# Side-chain substitutions in a minibinder against PrtN

The surface covered by the binder lies mostly at the N-terminus of the pyocin activator protein PrtN from Alteromonadales. It comprises a largely nonpolar helix face, the following loop, and a neighbouring patch bearing both charges. The binder, an 80-residue helical protein, meets it with its first and third helices.

Target sequence: MNTNFALLARFETPIINLKDVCQEFFGISVKTAMQKIKGQDFPVPTFRLANSERSPVFIKVEDLAVYIDKQYQIASKEWQTVHMA

Starting binder sequence: SALDELYELVARFLRELRRVIATSDNYLEEARKLFREAERGIEEIIRRNENSEEVEEFLREFREFAEWLMERLERRAASQ

A model of the two together, with the target as the first chain:
């Protein structure tokens, strides 16, 4: 099953509020995520829908899916190194 | 873009599906109806973008996802 469809099935939106995913997928608080975004150090693109610093910050499902798949590839390669040696 | 339209369509379909599962005694038939409606909507977007391999791949992936999901719903209904 495609990671995009799995994320869509869970969140039911093509864009996700950053606050809903920071801890689970990135292991950081919303505050830390905002600091990383300001410093150009957050691992996926983010955006606002309104021209206000108080407006919510979003990420796209497709960009989160790419990030998840990349993290899986890294972990899978490490797992194979241990279990196939 | 066409992919943005497709993602929004599937998200809307999933929201409607969740509502039907929660509220309808006949949710399997309602789910099948929603899948057919979503498929027709995807096909229409594909038709407007007829030379895009990405858009055609989306429909193939959606059909696989739909089959997986319907099998789960049917198993859930049978176990109740």
């Amino acid at each position: 099953m495609n990671t995009n469809f799995a994320l869509l099935a869970r969140f039911e939106t093509p864009i996700i509020n950053l606050k809903d995913v920071c801890q689970e997928f990135f292991g950081i608080s919303v505050k830390t995520a905002m600091q990383k975004i300001k410093g150009q150090d957050f691992p996926v693109p983010t955006f606002r829908l309104a021209n206000s610093e108080r407006s919510p910050v979003f990420i796209k499902v497709e960009d989160l899916a790419v990030y998840i798949d990349k993290q899986y590839q890294i972990a899978s390669k490490e797992w194979q190194t241990v279990h196939m040696a | 873009s066409a992919l943005d339209e497709l993602y929004e369509l599937v998200a809307r379909f999933l929201r409607e599906l969740r509502r039907v599962i929660a509220t309808s005694d006949n949710y399997l038939e309602e789910a099948r109806k929603l899948f057919r409606e979503a498929e027709r909507g995807i096909e229409e977007i594909i038709r407007r973008n007829e030379n895009s391999e990405e858009v055609e791949e989306f429909l193939r992936e959606f059909r696989e996802f739909a089959e997986w999901l319907m099998e789960r719903l049917e198993r859930r209904a049978a176990s109740q």

All structures here are computed, and the effect of each change is inferred from the predicted interface rather than measured. Every substitution is in the binder, and each trial is compared with the reference, the best design up to that point.

## 1. D4H and E8R

On helix 1, D4 forms a salt bridge with target K60 near target E62, while E8 rests against target P14. Replacing them with histidine and arginine is predicted to be damaging, and the starting design remains the reference. No reliable binding pose emerges. Removing two negative charges may cost attraction to the lysine, although neither substitution is isolated.

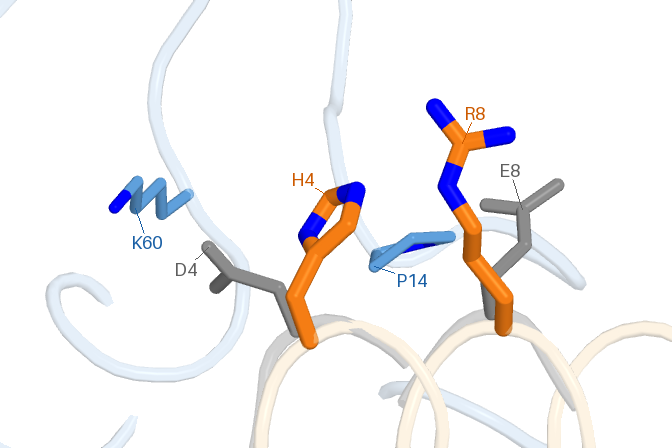
D4H and E8R near target P14 and K60, with old side chains in gray, new ones in orange and target residues in blue. Throughout, dashed lines are the polar contacts of just the one model drawn; only those that persist from model to model count as bonds in the text.

## 2. L14F and W68P

L14, on helix 1, packs against target L8 and A9, and W68, on helix 3, only grazes target M1. Changing both is expected to enhance affinity greatly, and this design becomes the reference.

F14 keeps the leucine's partners, while P68 makes no persistent target contact. Binder Y7 also gains target V61, and binder F65 gains target A6. The larger ring may fill the nonpolar patch better, but the proline could also contribute by reshaping helix 3.

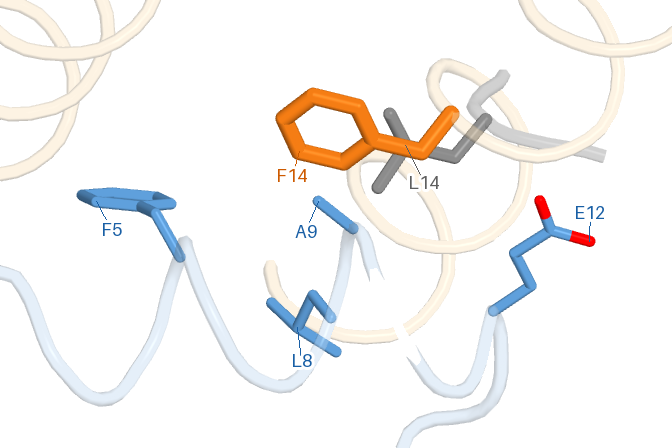
L14F beside target F5, L8, A9 and E12.

## 3. E61D

E61, on helix 3, lies against target M1 and F5. Shortening it to aspartate is predicted to be tolerated without benefit, so the reference stands. D61 touches only target F5, suggesting that the methionine contact adds little.

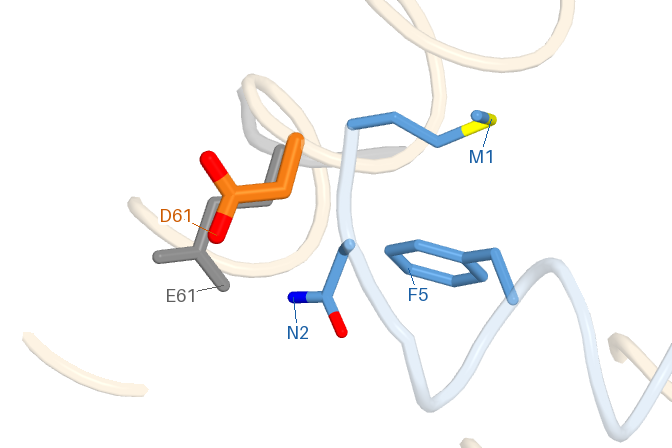
E61D with target M1, N2 and F5.

## 4. E8L and F58Y

E8 contacts target P14, and F58, on helix 3, contacts target F5. A large loss of affinity is expected from substituting both, and the pair is discarded. The new residues keep the same partners, though binder Y7 loses target V61. Burying a hydroxyl or removing a charge could be costly, but the contacts do not settle the cause.

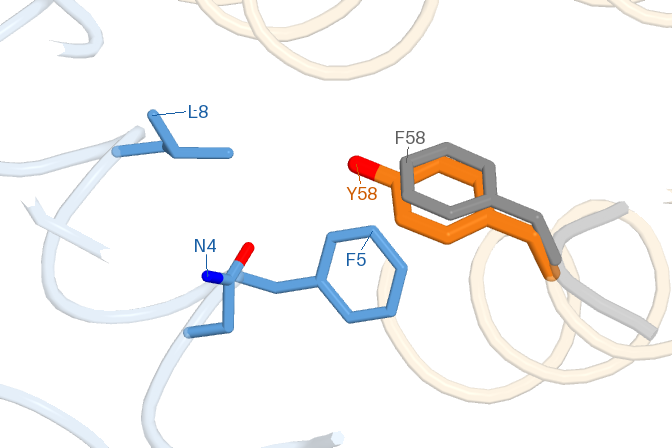
F58Y near target N4, F5 and L8.

## 5. Y7E, V10P and F35V

Y7 hydrogen-bonds to target N4 and packs against it and target L8, V61 and E62. V10 meets target F5 and L8, whereas F35, on helix 2, has no lasting target contact.

The combination is predicted to be severely damaging, yields no dependable pose and is dropped. Proline could break helix 1, glutamate could repel target E62, and valine could weaken the binder's fold.

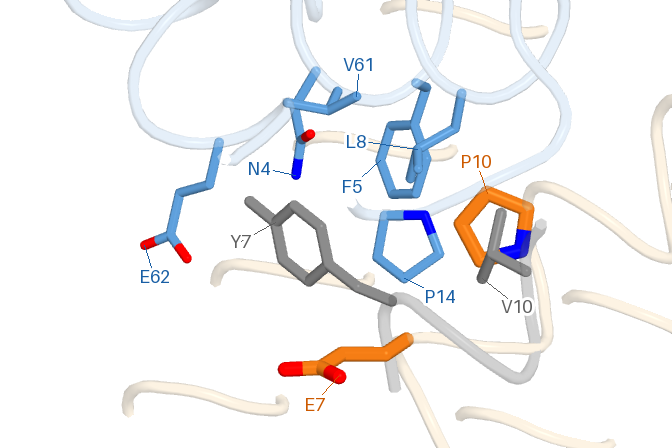
Y7E and V10P facing target N4, F5, L8, P14, V61 and E62.

## 6. R15N and R18Q

Both helix 1 arginines lie against target E12, with R15 hydrogen-bonding to its backbone and R18 forming a salt bridge. Exchanging them for neutral amides is expected to reduce affinity sharply, so both are retained. N15 still contacts and hydrogen-bonds to target E12, but Q18 scarcely reaches it. Lost reach and positive charge are plausible causes.

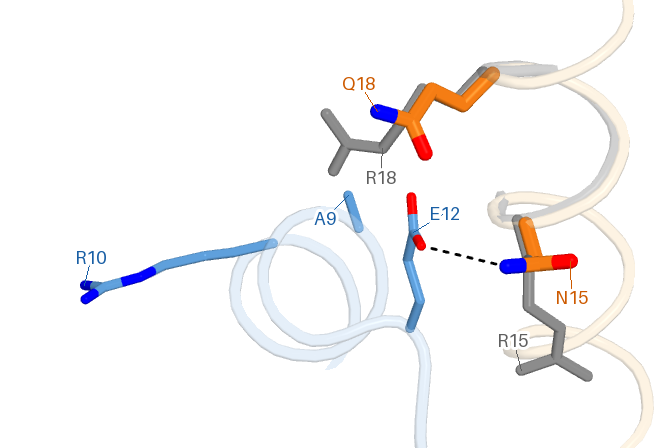
R15N and R18Q beside target A9, R10 and E12.

## 7. F14I

Here F14, which covers target L8 and A9, becomes isoleucine. The change is predicted to be highly damaging and is not kept. I14 touches the same residues, but binder Y7 loses target V61 and binder F65 loses target A6. A smaller, β-branched side chain, less suited to a helix, may seat the whole interface less well.

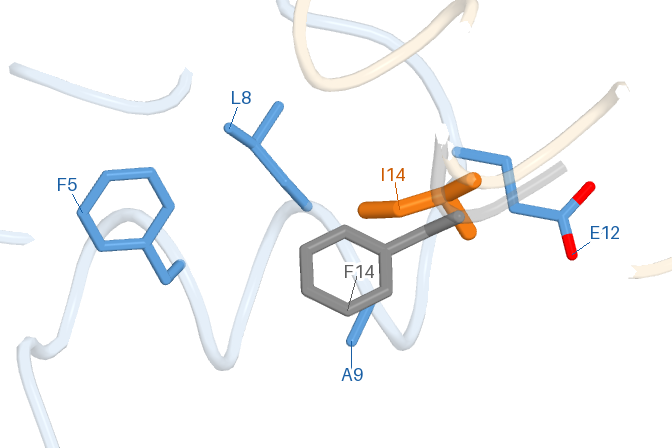
F14I with target F5, L8, A9 and E12.

## 8. E61G

Glycine removes the E61 side chain that lies against target M1 and F5. This is predicted to be advantageous, and the substitution joins the reference. G61 only brushes target N2 and F5, so new packing does not explain the gain. Since aspartate made no difference, the benefit may come from clearing a carboxylate away from a nonpolar surface.

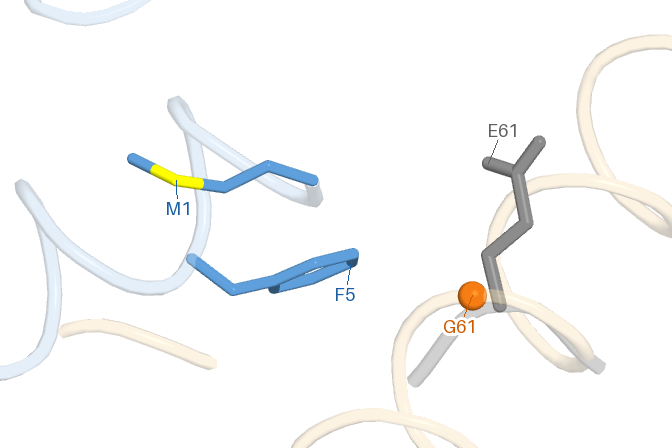
E61G next to target M1 and F5.

## 9. F65I

F65, on helix 3, spans target F5, A6 and A9. With isoleucine in its place, affinity is expected to fall steeply, and the reference is unchanged. The complex has no convincing pose, probably because a compact, branched side chain cannot cover the flat patch left by the two target alanines.

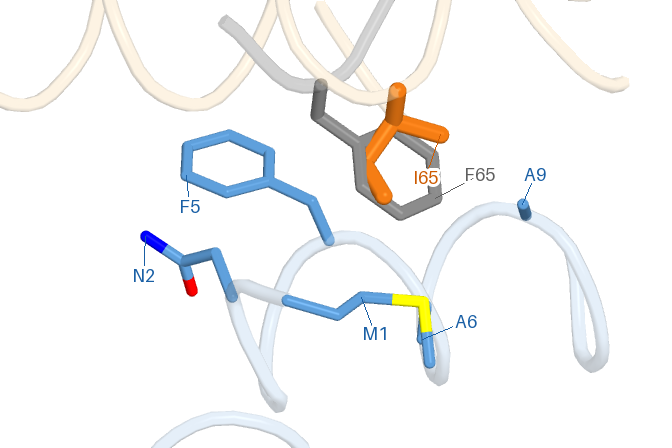
F65I near target M1, N2, F5, A6 and A9.

## 10. L3R, I21V and F58Y

On helix 1, L3 grazes target E62 and I21 has no regular target contact; F58 packs against target F5. Together the substitutions are predicted to be damaging, and none is adopted.

R3 gains packing and a salt bridge with target E62, while V21 remains outside the interface. Y58 keeps target F5 and hydrogen-bonds to target N4, whose bond to binder Y7 disappears. The new polar contacts apparently do not pay for the rearrangement. F58Y is suspect, as in trial 4, but again is not isolated.

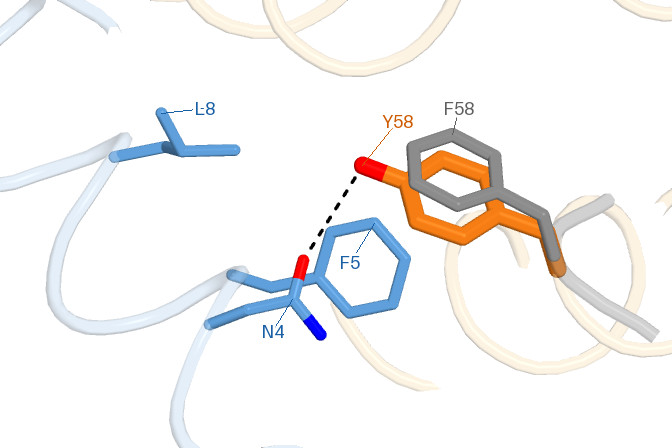
F58Y alongside target N4, F5 and L8.

## 11. A11L

A11, on helix 1, sits against target T13 in the loop. Enlarging it to leucine is expected to reduce affinity greatly, so alanine stays. No reliable pose is found, which suggests that the helix approaches the loop too closely to admit a larger side chain.

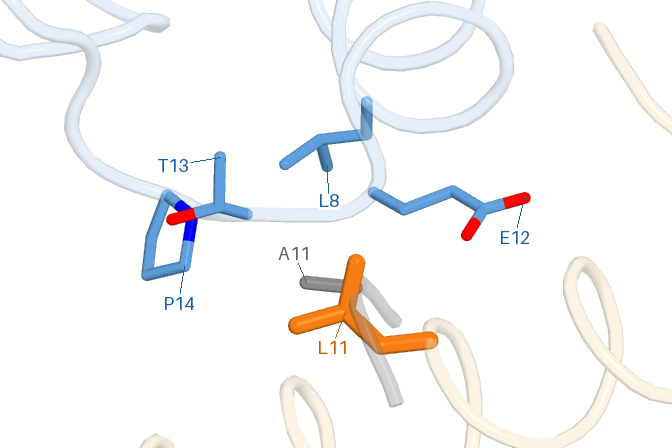
A11L beside target L8, E12, T13 and P14.

## 12. L3M, Y7Q and V55L

L3 lightly touches target E62, and V55, on helix 3, has no stable target contact. Y7 hydrogen-bonds to target N4 and packs against it and target L8, V61 and E62. An enhancement of affinity is expected from the set, and all three enter the reference.

Q7 preserves the hydrogen bond without the ring's packing, M3 still only grazes target E62, and L55 stays off the target. The ring thus appears dispensable here, but the contacts do not reveal which substitution brings the gain.

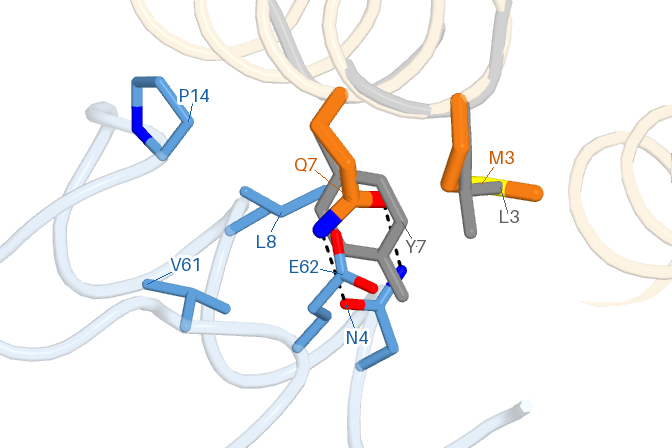
Y7Q and L3M with target N4, L8, P14, V61 and E62.

## 13. Q7D, F14M and E57D

Q7 hydrogen-bonds to target N4, F14 covers target L8 and A9, and E57, on helix 3, touches target M1. Replacing all three is predicted to be very damaging, and the design is set aside. No credible pose remains. An acid near target E62 and the loss of the ring at binder position 14 could each contribute.

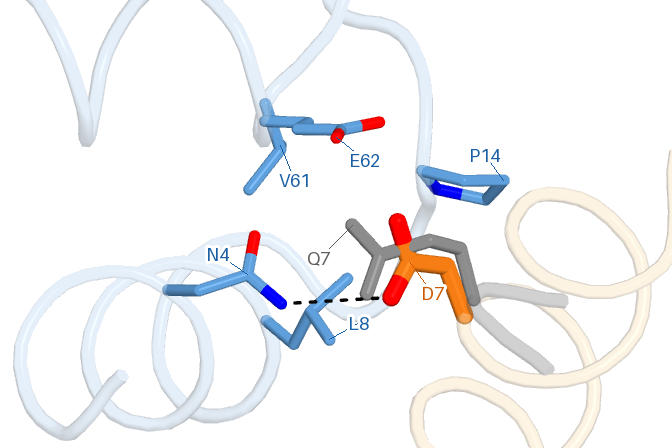
Q7D facing target N4, L8, P14, V61 and E62.

## 14. Q7S

Serine replaces Q7, the hydrogen-bonding partner of target N4. Affinity is expected to decline, and glutamine is kept. S7 merely brushes target L8 and P14 and loses the bond, probably because it lacks the reach of glutamine or tyrosine.

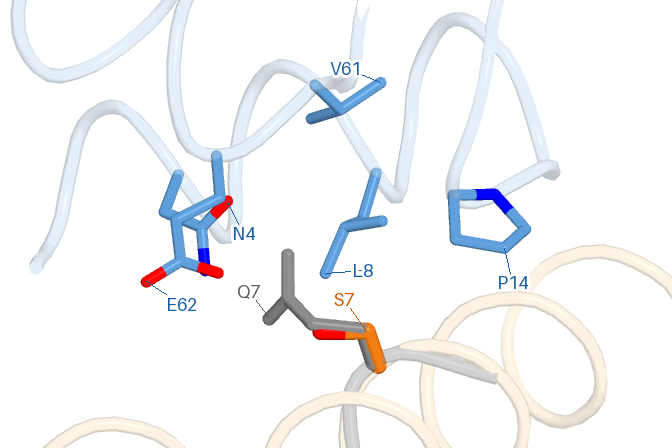
Q7S near target N4, L8, P14, V61 and E62.

## 15. R18H

R18 packs against target E12 and forms a salt bridge with it. Histidine is predicted to be tolerated, with no clear gain to displace the reference. H18 hydrogen-bonds to target E12 and packs against it and target A9, which binder F65 no longer contacts. Close polar contact apparently can stand in for the salt bridge.

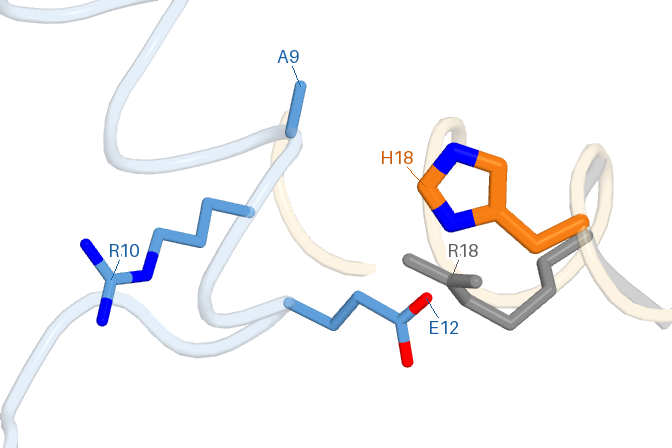
R18H with target A9, R10 and E12.

## 16. I21V and A22R

Neither I21 nor A22, late in helix 1, contacts the target consistently. Their replacement is predicted to be tolerated, leaving affinity about the same and the reference in place. V21 and R22 also stay outside the interface, which probably explains the indifference.

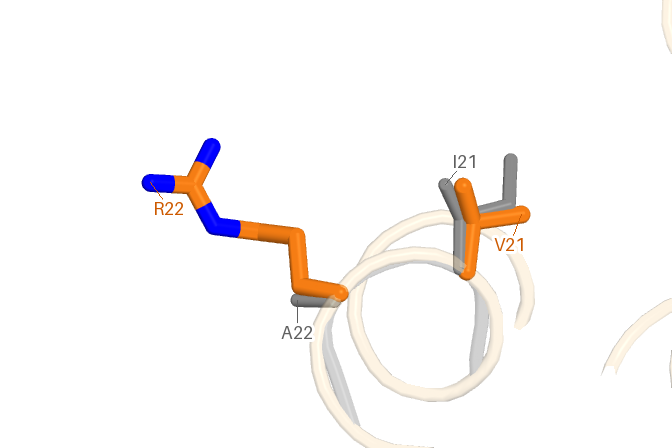
I21V and A22R, with no target residue close enough to be drawn.

## 17. D4I, A11F and F65M

D4 pairs with target K60, A11 abuts target T13, and F65 now spans target N2, F5, A6 and A9. The triple substitution is expected to reduce affinity drastically and is abandoned. It gives no trustworthy pose. Crowding at position 11 and loss of the ring at 65 would fit trials 11 and 9, and the missing salt bridge may add to the cost.

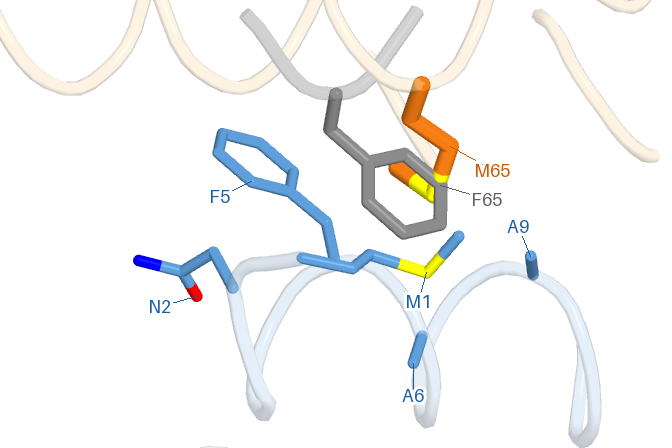
F65M near target M1, N2, F5, A6 and A9.

## 18. F14L

F14, against target L8 and A9, reverts to the original leucine. The reversion is predicted to be damaging, so phenylalanine remains. L14 keeps both partners, but binder F65 loses target A6, as it did with isoleucine. This single change supports a role for the ring in the gain of trial 2, perhaps by seating helix 3 better.

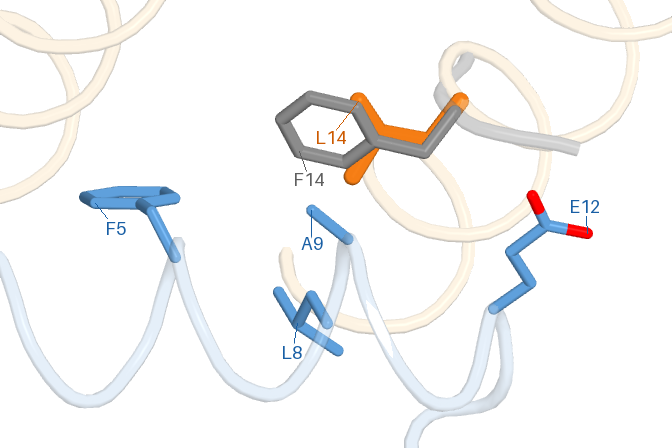
F14L beside target F5, L8, A9 and E12.

## The resulting design

The best design is that of trial 12, carrying L3M, Y7Q, L14F, V55L, E61G and W68P. Its interface is confidently modelled, and it is predicted to bind far better than the starting design.

Final binder sequence: SAMDELQELVARFFRELRRVIATSDNYLEEARKLFREAERGIEEIIRRNENSEELEEFLRGFREFAEPLMERLERRAASQ

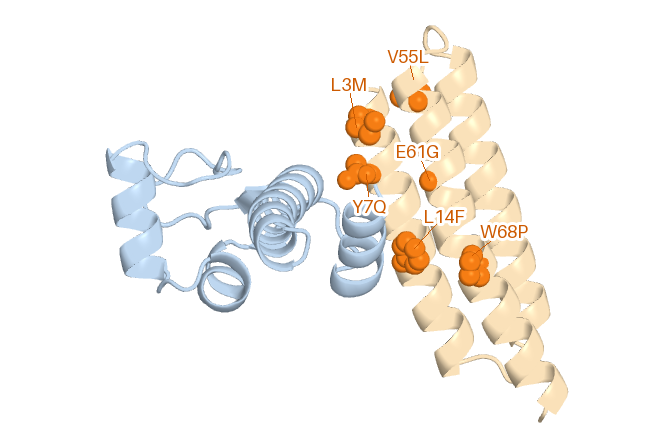
The final complex, with the target in pale blue, the binder in pale orange and side chains that differ from the start as orange spheres.

## What the target wants from a binder

The predictions favor nonpolar cover over target F5, A6, L8 and A9. Binder F14 and F65 are the best-supported anchors, with phenylalanine preferred to the aliphatic alternatives tried. Binder V10, F58 and F62 complete the packing around target F5, though none was tested alone. Small residues are favored where space seems limited: alanine at binder position 11, and glycine rather than an acid at 61.

Around this core, the predictions favor polar side chains with enough reach: glutamine at binder position 7 for target N4, and arginine at 15 with arginine or histidine at 18 for target E12. Binder D4 is probably worth keeping opposite target K60.

They disfavor bulk at binder position 11, isoleucine at 14 or 65, and serine at 7. On the weaker evidence of combined substitutions, they also argue against proline at 10, an acid at 7, tyrosine at 58, and replacing both arginines at 15 and 18 with amides.